The binder covers a patch of short strands and loops on an L,D-transpeptidase catalytic domain-containing protein from Eubacteriales. One loop is rich in glycine and proline, and another runs through serine, alanine, lysine and glycine. The binder is a nanobody, numbered sequentially along its chain. All structures and binding effects here come from computation, with nothing measured at the bench.

Target: MNLYPYENYFFLRSPNVTYSITINRAARRLTLYKNGKVYKTYPVAVGKSGTPTPAGTFRIINKQINPGGPYGARWMGLSAKGIGIHGTNNPHSIGSYVSNGCIRMYNKDVIELFNIVPVGTVVRII

Starting nanobody: EVQLVESGGGLVQAGGSLRLSCAASGSILSIDESRWYRQAPGKQRELVASIYGGGSTEYVDSVKGRFTISRDNAENTLYLQMNSLKPEDTAVYYCWDVITGYQFQFYWGQGTQVTVSS

Predicted structure:
């Protein structure tokens, strides 16, 4: 039965690599972990005091290439209503408390992150 | 599935007017933000005007006082009234919508050509 071996092969295509993300709002940094170890760190913009980025543990629940406008090159929506990790058309804002709650990245950085992490990736915001 | 279709573009002489429309089709729960963009040959796509869910509007300085963005929520149609057109307004005009549910979804129209002759 070719379908049965294909199903088993499918489960083996993603073994042993788990990604997670921690966003530190005070530091304006996003850290990507690969199998529990720091893999990459990126500067980010986060929410301003009137519209703070929410703290908690979330997951990436949708992804879209070229959302456009102020959202830049990539969108990764979190399991927090209306909150996502995305690019920007204003790179001068990176490193600041300027958004309405979303996490902004340089377009080159969010493209790299988007290509690494799948839907379901855990995102902890502290 | 949501689709955005622009219409109303064309050739017009300087000083003239055009009204662009962008009709949204499909199952639409809520439109959070709508914008018009334009792209002239050899240039990057630039923002023209924005309208938000509460009805507030923003414009790029070069079109302020000449262009008016509006939306008919009953028809799910975005408009751009363009008055006192100048040759530098020549571009492909694109509508852009953010449609809300639990998470944002982003849609672009295919574009409509506006050509302003001197």
């Amino acid at each position: 039965m070719n379908l049965y071996p294909y199903e088993n092969y499918f489960f083996l295509r993603s073994p042993n690599v788990t990604y997670s993300i921690t966003i530190n709002r005070a530091a304006r940094r996003l850290t990507l972990y690969k199998n529990g170890k720091v893999y990459k760190t990126y500067p980010v913009a986060v929410g301003k005091s009137g519209t703070p980025t929410p703290a908690g543990t979330f997951r990436i629940i949708n992804k879209q290439i070229n959302p456009g406008g102020p959202y830049g090159a990539r969108w990764m929506g979190l399991s927090a209503k209306g909150i996502g990790i995305h690019g920007t058309n204003n790179p001068h804002s990176i490193g600041s408390y300027v958004s309405n709650g979303c996490i902004r990245m340089y377009n080159k950085d969010v493209i790299e992150l988007f290509n690494i992490v799948p839907v379901g990736t855990v995102v902890r915001i502290i | 599935e949501v689709q955005l279709v622009e219409s109303g573009g064309g050739l017009v002489q300087a000083g003239g007017s055009l009204r662009l429309s962008c009709a949204a089709s499909g199952s639409i729960l809520s439109i959070d933000e709508s914008r018009w963009y334009r792209q002239a040959p050899g240039k990057q796509r630039e923002l023209v005007a924005s309208i938000y869910g509460g009805g507030s509007t923003e414009y790029v300085d070069s079109v302020k006082g000449r262009f008016t963005i509006s939306r008919d929520n009953a028809e799910n149609t975005l408009y751009l009234q363009m008055n006192s057109l100048k040759p530098e307004d020549t571009a492909v005009y694109y509508c852009w919508d953010v449609i809300t549910g639990y998470q944002f979804q982003f849609y672009w129209g295919q574009g409509t050509q506006v050509t302003v002759s001197s």

Each candidate is compared with the reference, the best design so far. Changes are always in the binder, and the residues they touch are the target's.

The first candidate combines Tyr102→Leu and Phe106→Arg in CDR3. Tyr102 lies against Ile61, Ser79, Ala80 and Lys81 and hydrogen-bonds to the backbone of Ser79 and Gly82. Phe106 rests on Gln64, Pro67, Tyr71 and Trp75, its backbone bonded to Gln64. The modelled interaction gets far weaker, and no reliable pose emerges. A charge among those target rings may be costly, but the two changes cannot be separated.

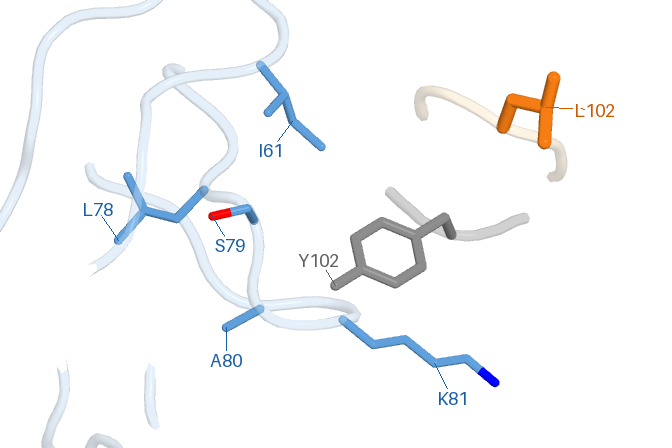
Tyr102→Leu, overlaid on the earlier pose near Ile61 and Leu78 to Lys81, with the old side chain gray, the new one orange and the target blue. Throughout, dashed lines are the polar contacts of just the one model drawn; some don't hold up in repeat predictions, and the text doesn't count them.

Tyr102→His alone alters the ring spanning Ile61 and Ser79 to Lys81. The calculation strongly disfavors it and cannot place the binder with confidence. Histidine's smaller, more polar ring may cover Ile61 poorly.

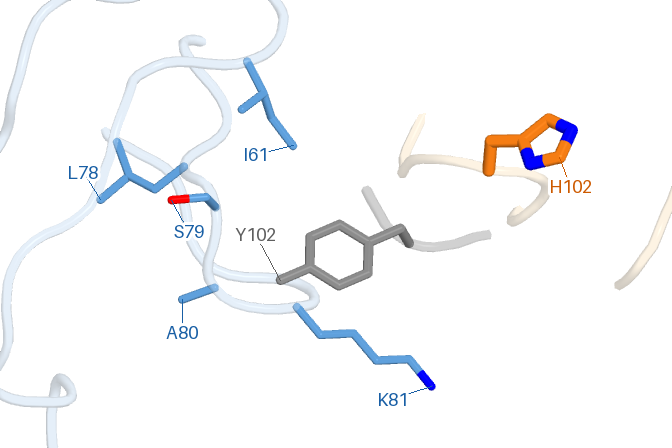
Tyr102→His, overlaid on the earlier pose beside Ile61 and Leu78 to Lys81.

Asp32→Val replaces a CDR1 residue with no lasting target contact. The result is a large predicted gain, and this becomes the reference. Valine makes no lasting contact either, so any explanation, such as a lost charge or a reshaped loop, is conjecture.

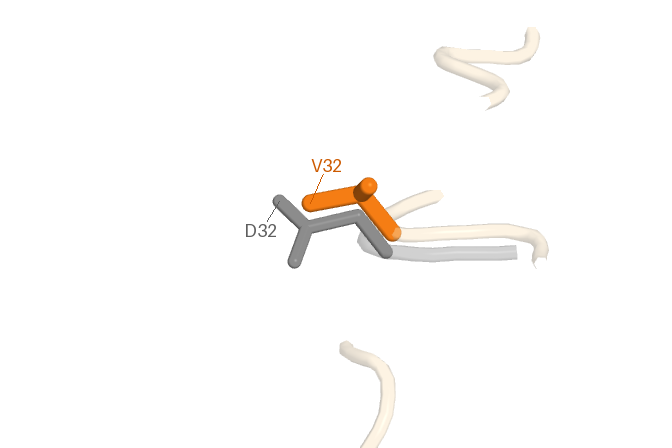
Asp32→Val, with no target residue near enough to draw.

Next come Arg35→Ser in CDR1 and Thr100→Leu in CDR3. Arg35 leans on Pro70, while Thr100 has no regular partner. The pair is predicted to be helpful and is carried forward. Ser35 leaves Pro70, Leu100 grazes Gly82, and the binder's Trp96 adds contact with Gly69, while its Phe104 loses Tyr71 and a backbone bond to Asn62. Removing the long arginine may let Trp96 settle against the target loop, though either change could be responsible.

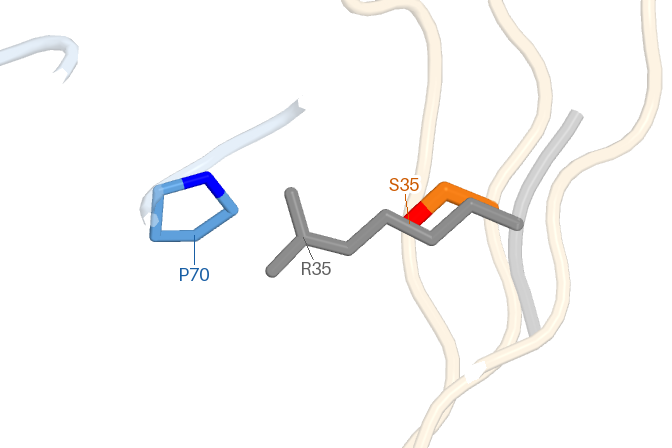
Arg35→Ser beside the target's Pro70.

Glu33→Ile is paired with Phe106→Met. Glu33, in CDR1, brushes Pro70 and Tyr71, and Phe106 sits against Gln64, Pro67, Tyr71 and Trp75. This candidate is predicted to bind much worse, with no dependable pose. Flexible methionine may be a poor substitute for a flat ring, although losing Glu33 could also matter.

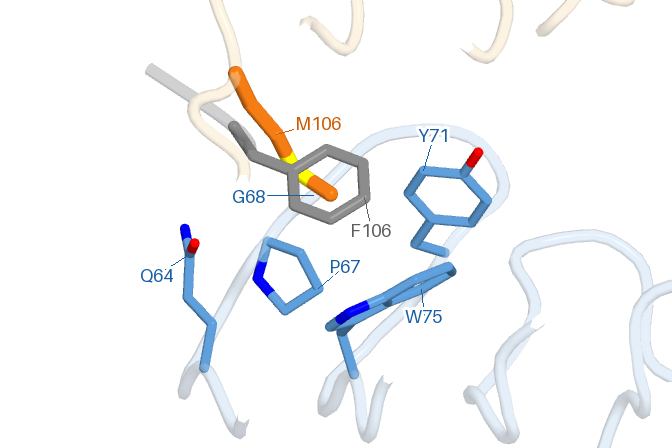
Phe106→Met among Gln64, Pro67, Tyr71 and Trp75.

Phe106→Tyr adds only a hydroxyl to the ring at that same site. A large predicted loss follows, and the binder's placement becomes uncertain. The site probably offers too little room for the hydroxyl, or no partner to make up for burying it.

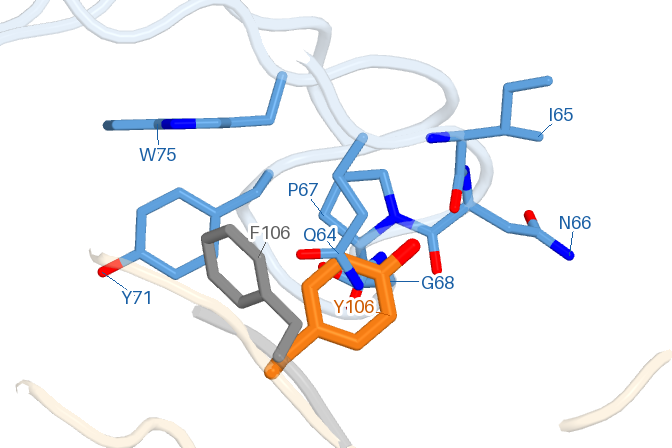
Phe106→Tyr, overlaid on the earlier pose near Gln64 to Gly68, Tyr71 and Trp75.

Glu33→Arg and Leu100→His alter residues that only skim the target, the first at Pro70 and Tyr71, the second at Gly82. Together they are predicted to be very harmful, leaving no trustworthy pose. Such light contacts do not explain a loss this large.

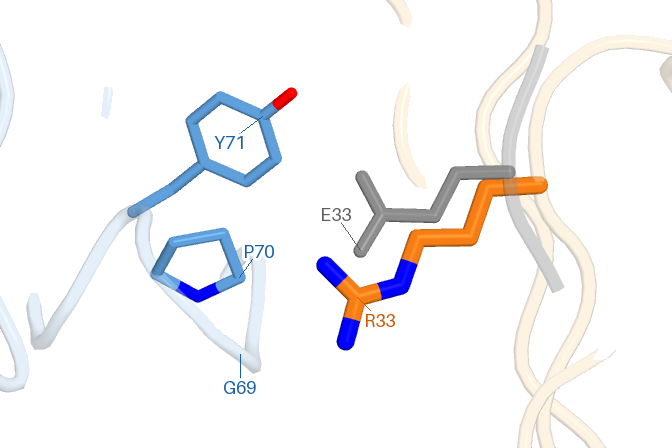
Glu33→Arg near Gly69, Pro70 and Tyr71.

Leu100→Asp comes with Phe104→Val. Leu100 borders Gly82, and Phe104 lies on Trp75 and Gly82. The modelled interaction is much weaker. Asp100 grazes Lys81 and Gly82, and Val104 keeps both of the ring's partners and bonds through its backbone to Asn62. The binder's Tyr102, however, loses Ile61 and Ser79, suggesting that one or both changes unsettle CDR3.

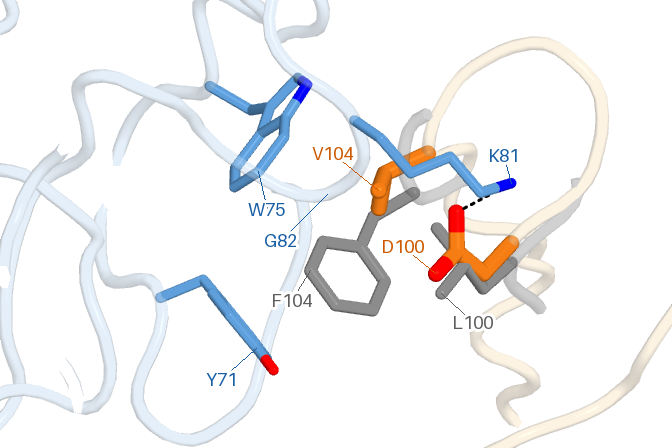
Phe104→Val and Leu100→Asp with Tyr71, Trp75, Lys81 and Gly82.

Leu29→Ser in CDR1 and Gly53→Ser in CDR2 involve positions without a persistent target contact. The calculation favors the pair, which joins the reference. Neither serine engages the target, but the binder's framework Trp108 now rests on Gly68. The benefit is presumably indirect and cannot be assigned to either serine.

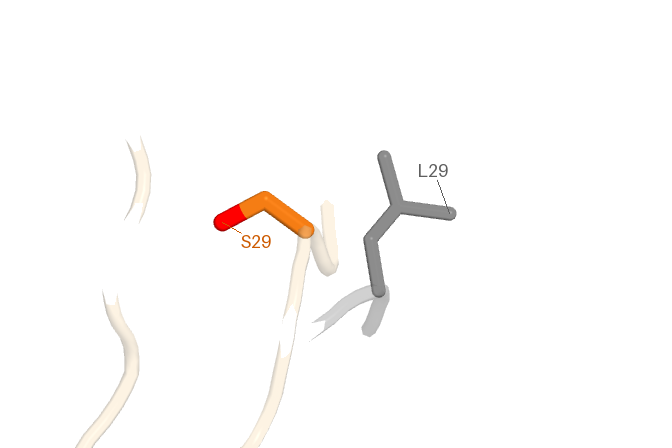
Leu29→Ser, with no target residue within drawing range.

Another candidate carries Leu100→Thr and Tyr102→Asn. In the current reference, Leu100 skims Lys81 and Gly82, and Tyr102 holds its original contacts plus a bond to the Lys81 backbone. The pair is predicted to bind worse. Thr100 just reaches Lys81, and Asn102 only brushes Ile61 and Lys81. The binder's Gln103 gains Trp75 and trades packing on Gly82 for a hydrogen bond. Asparagine is likely too short to cover the tyrosine's surface, though threonine may contribute.

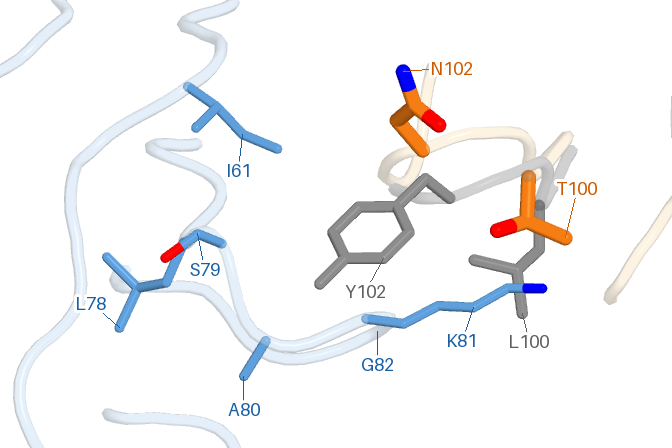
Tyr102→Asn and Leu100→Thr beside Ile61 and Leu78 to Gly82.

Gln103→Arg changes a CDR3 residue that nestles against Ile61, Gly77 and Gly82 and hydrogen-bonds to the backbone of Leu78, Ala80 and Ile83. The predicted loss is large. Arg103 lies against Asn62 instead, and the binder's Tyr102 lets go of Ser79 and Ala80, although Phe104 regains Tyr71. Glutamine's amide both donates and accepts hydrogen bonds, and the longer, charged arginine apparently cannot fit that backbone-lined niche.

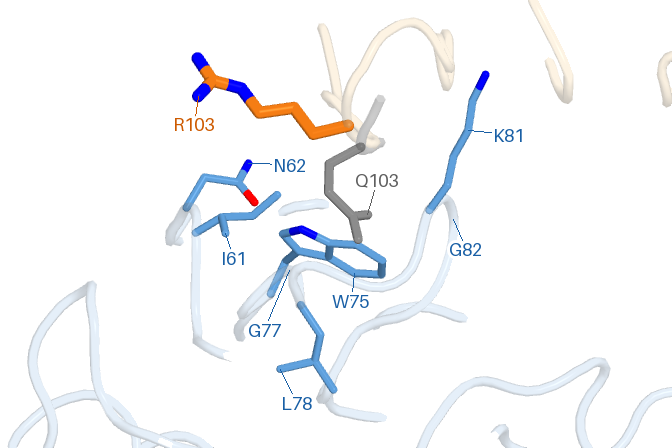
Gln103→Arg with Ile61, Asn62, Trp75, Gly77, Leu78 and Gly82.

Glu33→Asn and Leu100→Glu replace light contacts with Tyr71 and with Lys81 and Gly82, respectively. The calculation heavily disfavors them. Asn33 loses touch with the target, and Glu100 merely grazes Lys81. Phe104 picks up Tyr71, but Tyr102 loses its bond to Lys81, Gln103 its packing on Gly82, and Trp108 its packing on Gly68. These scattered losses suggest a shifted pose, for which the nearby lysine's opposite charge does not compensate.

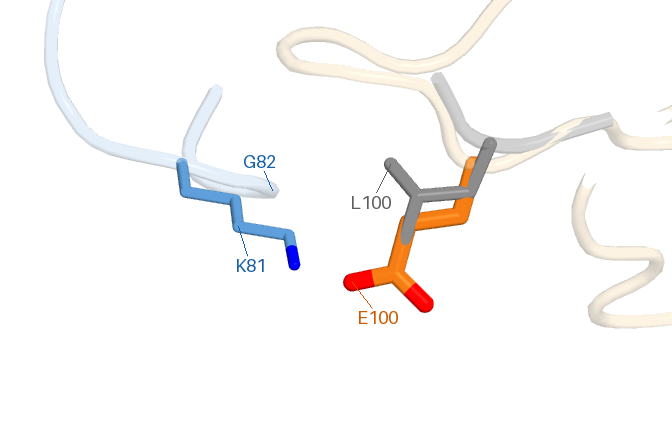
Leu100→Glu next to Lys81 and Gly82.

Tyr102→Arg and Phe104→Leu remove two rings, one covering Ile61 and Ser79 to Lys81, the other Trp75 and Gly82. Predicted binding is about unchanged, and the reference stays. Arg102 retains only Ile61, while Leu104 keeps Trp75 and the backbone bond to Asn62, which Phe104 again makes in the reference. Leu100 now packs against Lys81, Gln103 gains Trp75 and a bond to Gly82, and Trp108 loses a bond to Asn66. Arginine's long stem may supply enough nonpolar cover for Ile61, with the new contacts offsetting the rest.

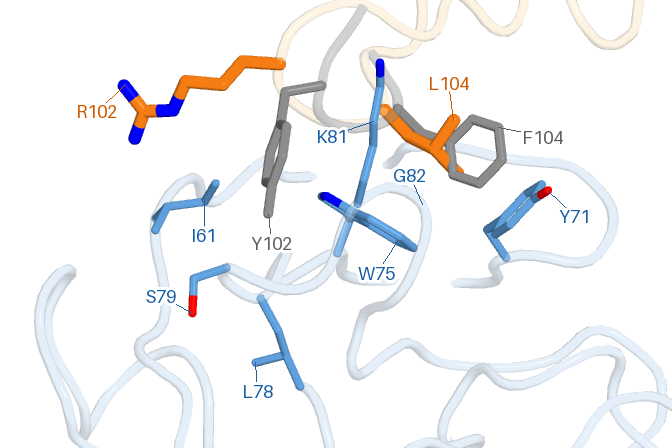
Tyr102→Arg and Phe104→Leu near Ile61, Tyr71, Trp75, Ser79, Lys81 and Gly82.

Tyr102→Phe strips the hydroxyl from the residue that bonds to the Ser79 and Lys81 backbone. It is predicted to be harmless but brings no gain and is not kept. Phe102 gives up those bonds while preserving the packing and the backbone link to Gly82, so the hydroxyl appears dispensable.

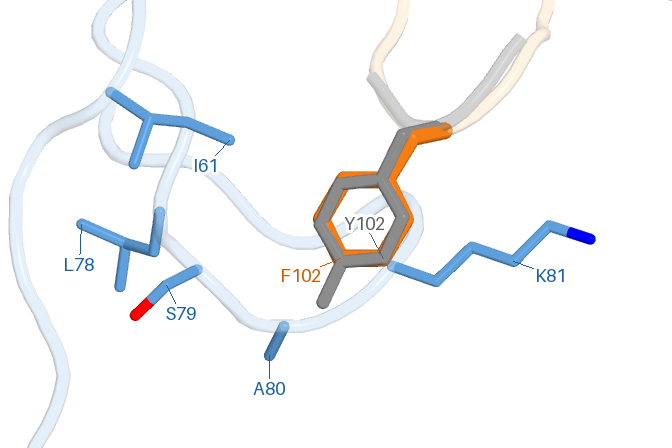
Tyr102→Phe beside Ile61 and Leu78 to Lys81.

Trp96→Phe accompanies Tyr102→Trp. Trp96, in CDR3, lies along Gly68 to Tyr71 and hydrogen-bonds to the Pro67 backbone, while Tyr102 covers Ile61 and Ser79 to Lys81. The modelled interaction weakens sharply, with no convincing pose. Phenylalanine lacks the indole's hydrogen-bond donor, and tryptophan may be too bulky at 102; either could account for the result.

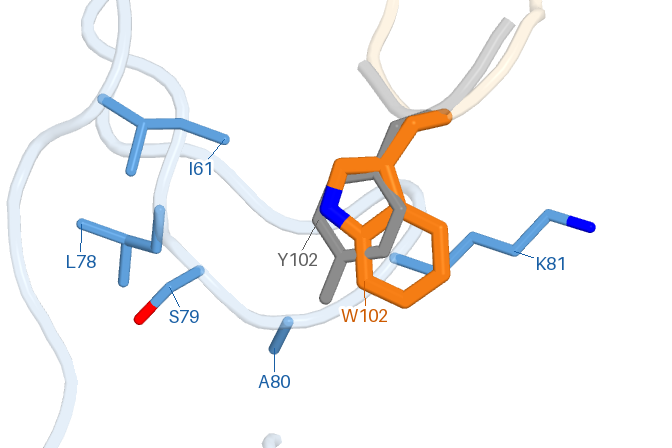
Tyr102→Trp, overlaid on the earlier pose near Ile61 and Leu78 to Lys81.

The best design carries Leu29→Ser, Asp32→Val, Arg35→Ser, Gly53→Ser and Thr100→Leu. It is predicted to bind far better than the start, with a confidently modelled interface.

Final nanobody: EVQLVESGGGLVQAGGSLRLSCAASGSISSIVESSWYRQAPGKQRELVASIYSGGSTEYVDSVKGRFTISRDNAENTLYLQMNSLKPEDTAVYYCWDVILGYQFQFYWGQGTQVTVSS

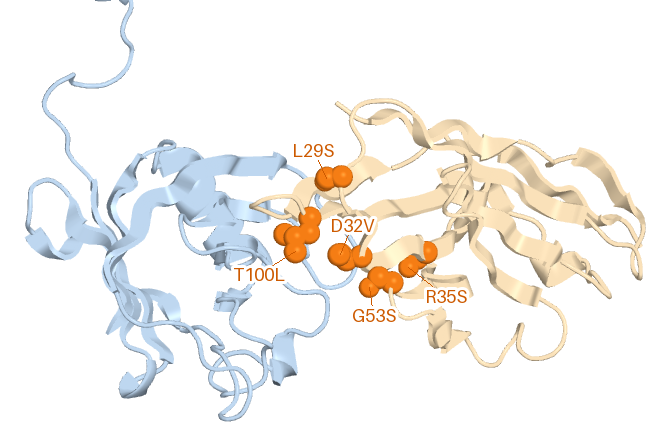
The final complex, with the target pale blue, the binder pale orange and the changed side chains as orange spheres.

Against this target, the predictions favor keeping the CDR3 core. The clearest preferences are binder Gln103, whose amide suits the backbone of Leu78, Ala80 and Ile83, and Phe106, an unsubstituted ring against Pro67, Tyr71 and Trp75. Arginine at 103 and tyrosine at 106 are strongly disfavored. Binder position 102 should cover Ile61: tyrosine or phenylalanine serves, arginine is tolerated alongside Leu104, and histidine is best avoided. Position 104 offers a hydrophobic side chain to Trp75, while Trp96 and Trp108 hold the loop from Asn66 to Tyr71.

Replacing binder Trp96 or Glu33, or putting an acid at 100, accompanies large predicted losses, though only in paired changes. The predicted gains come from the edge of the interface and beyond: valine at 32, serine at 35 with leucine at 100, and serines at 29 and 53 together.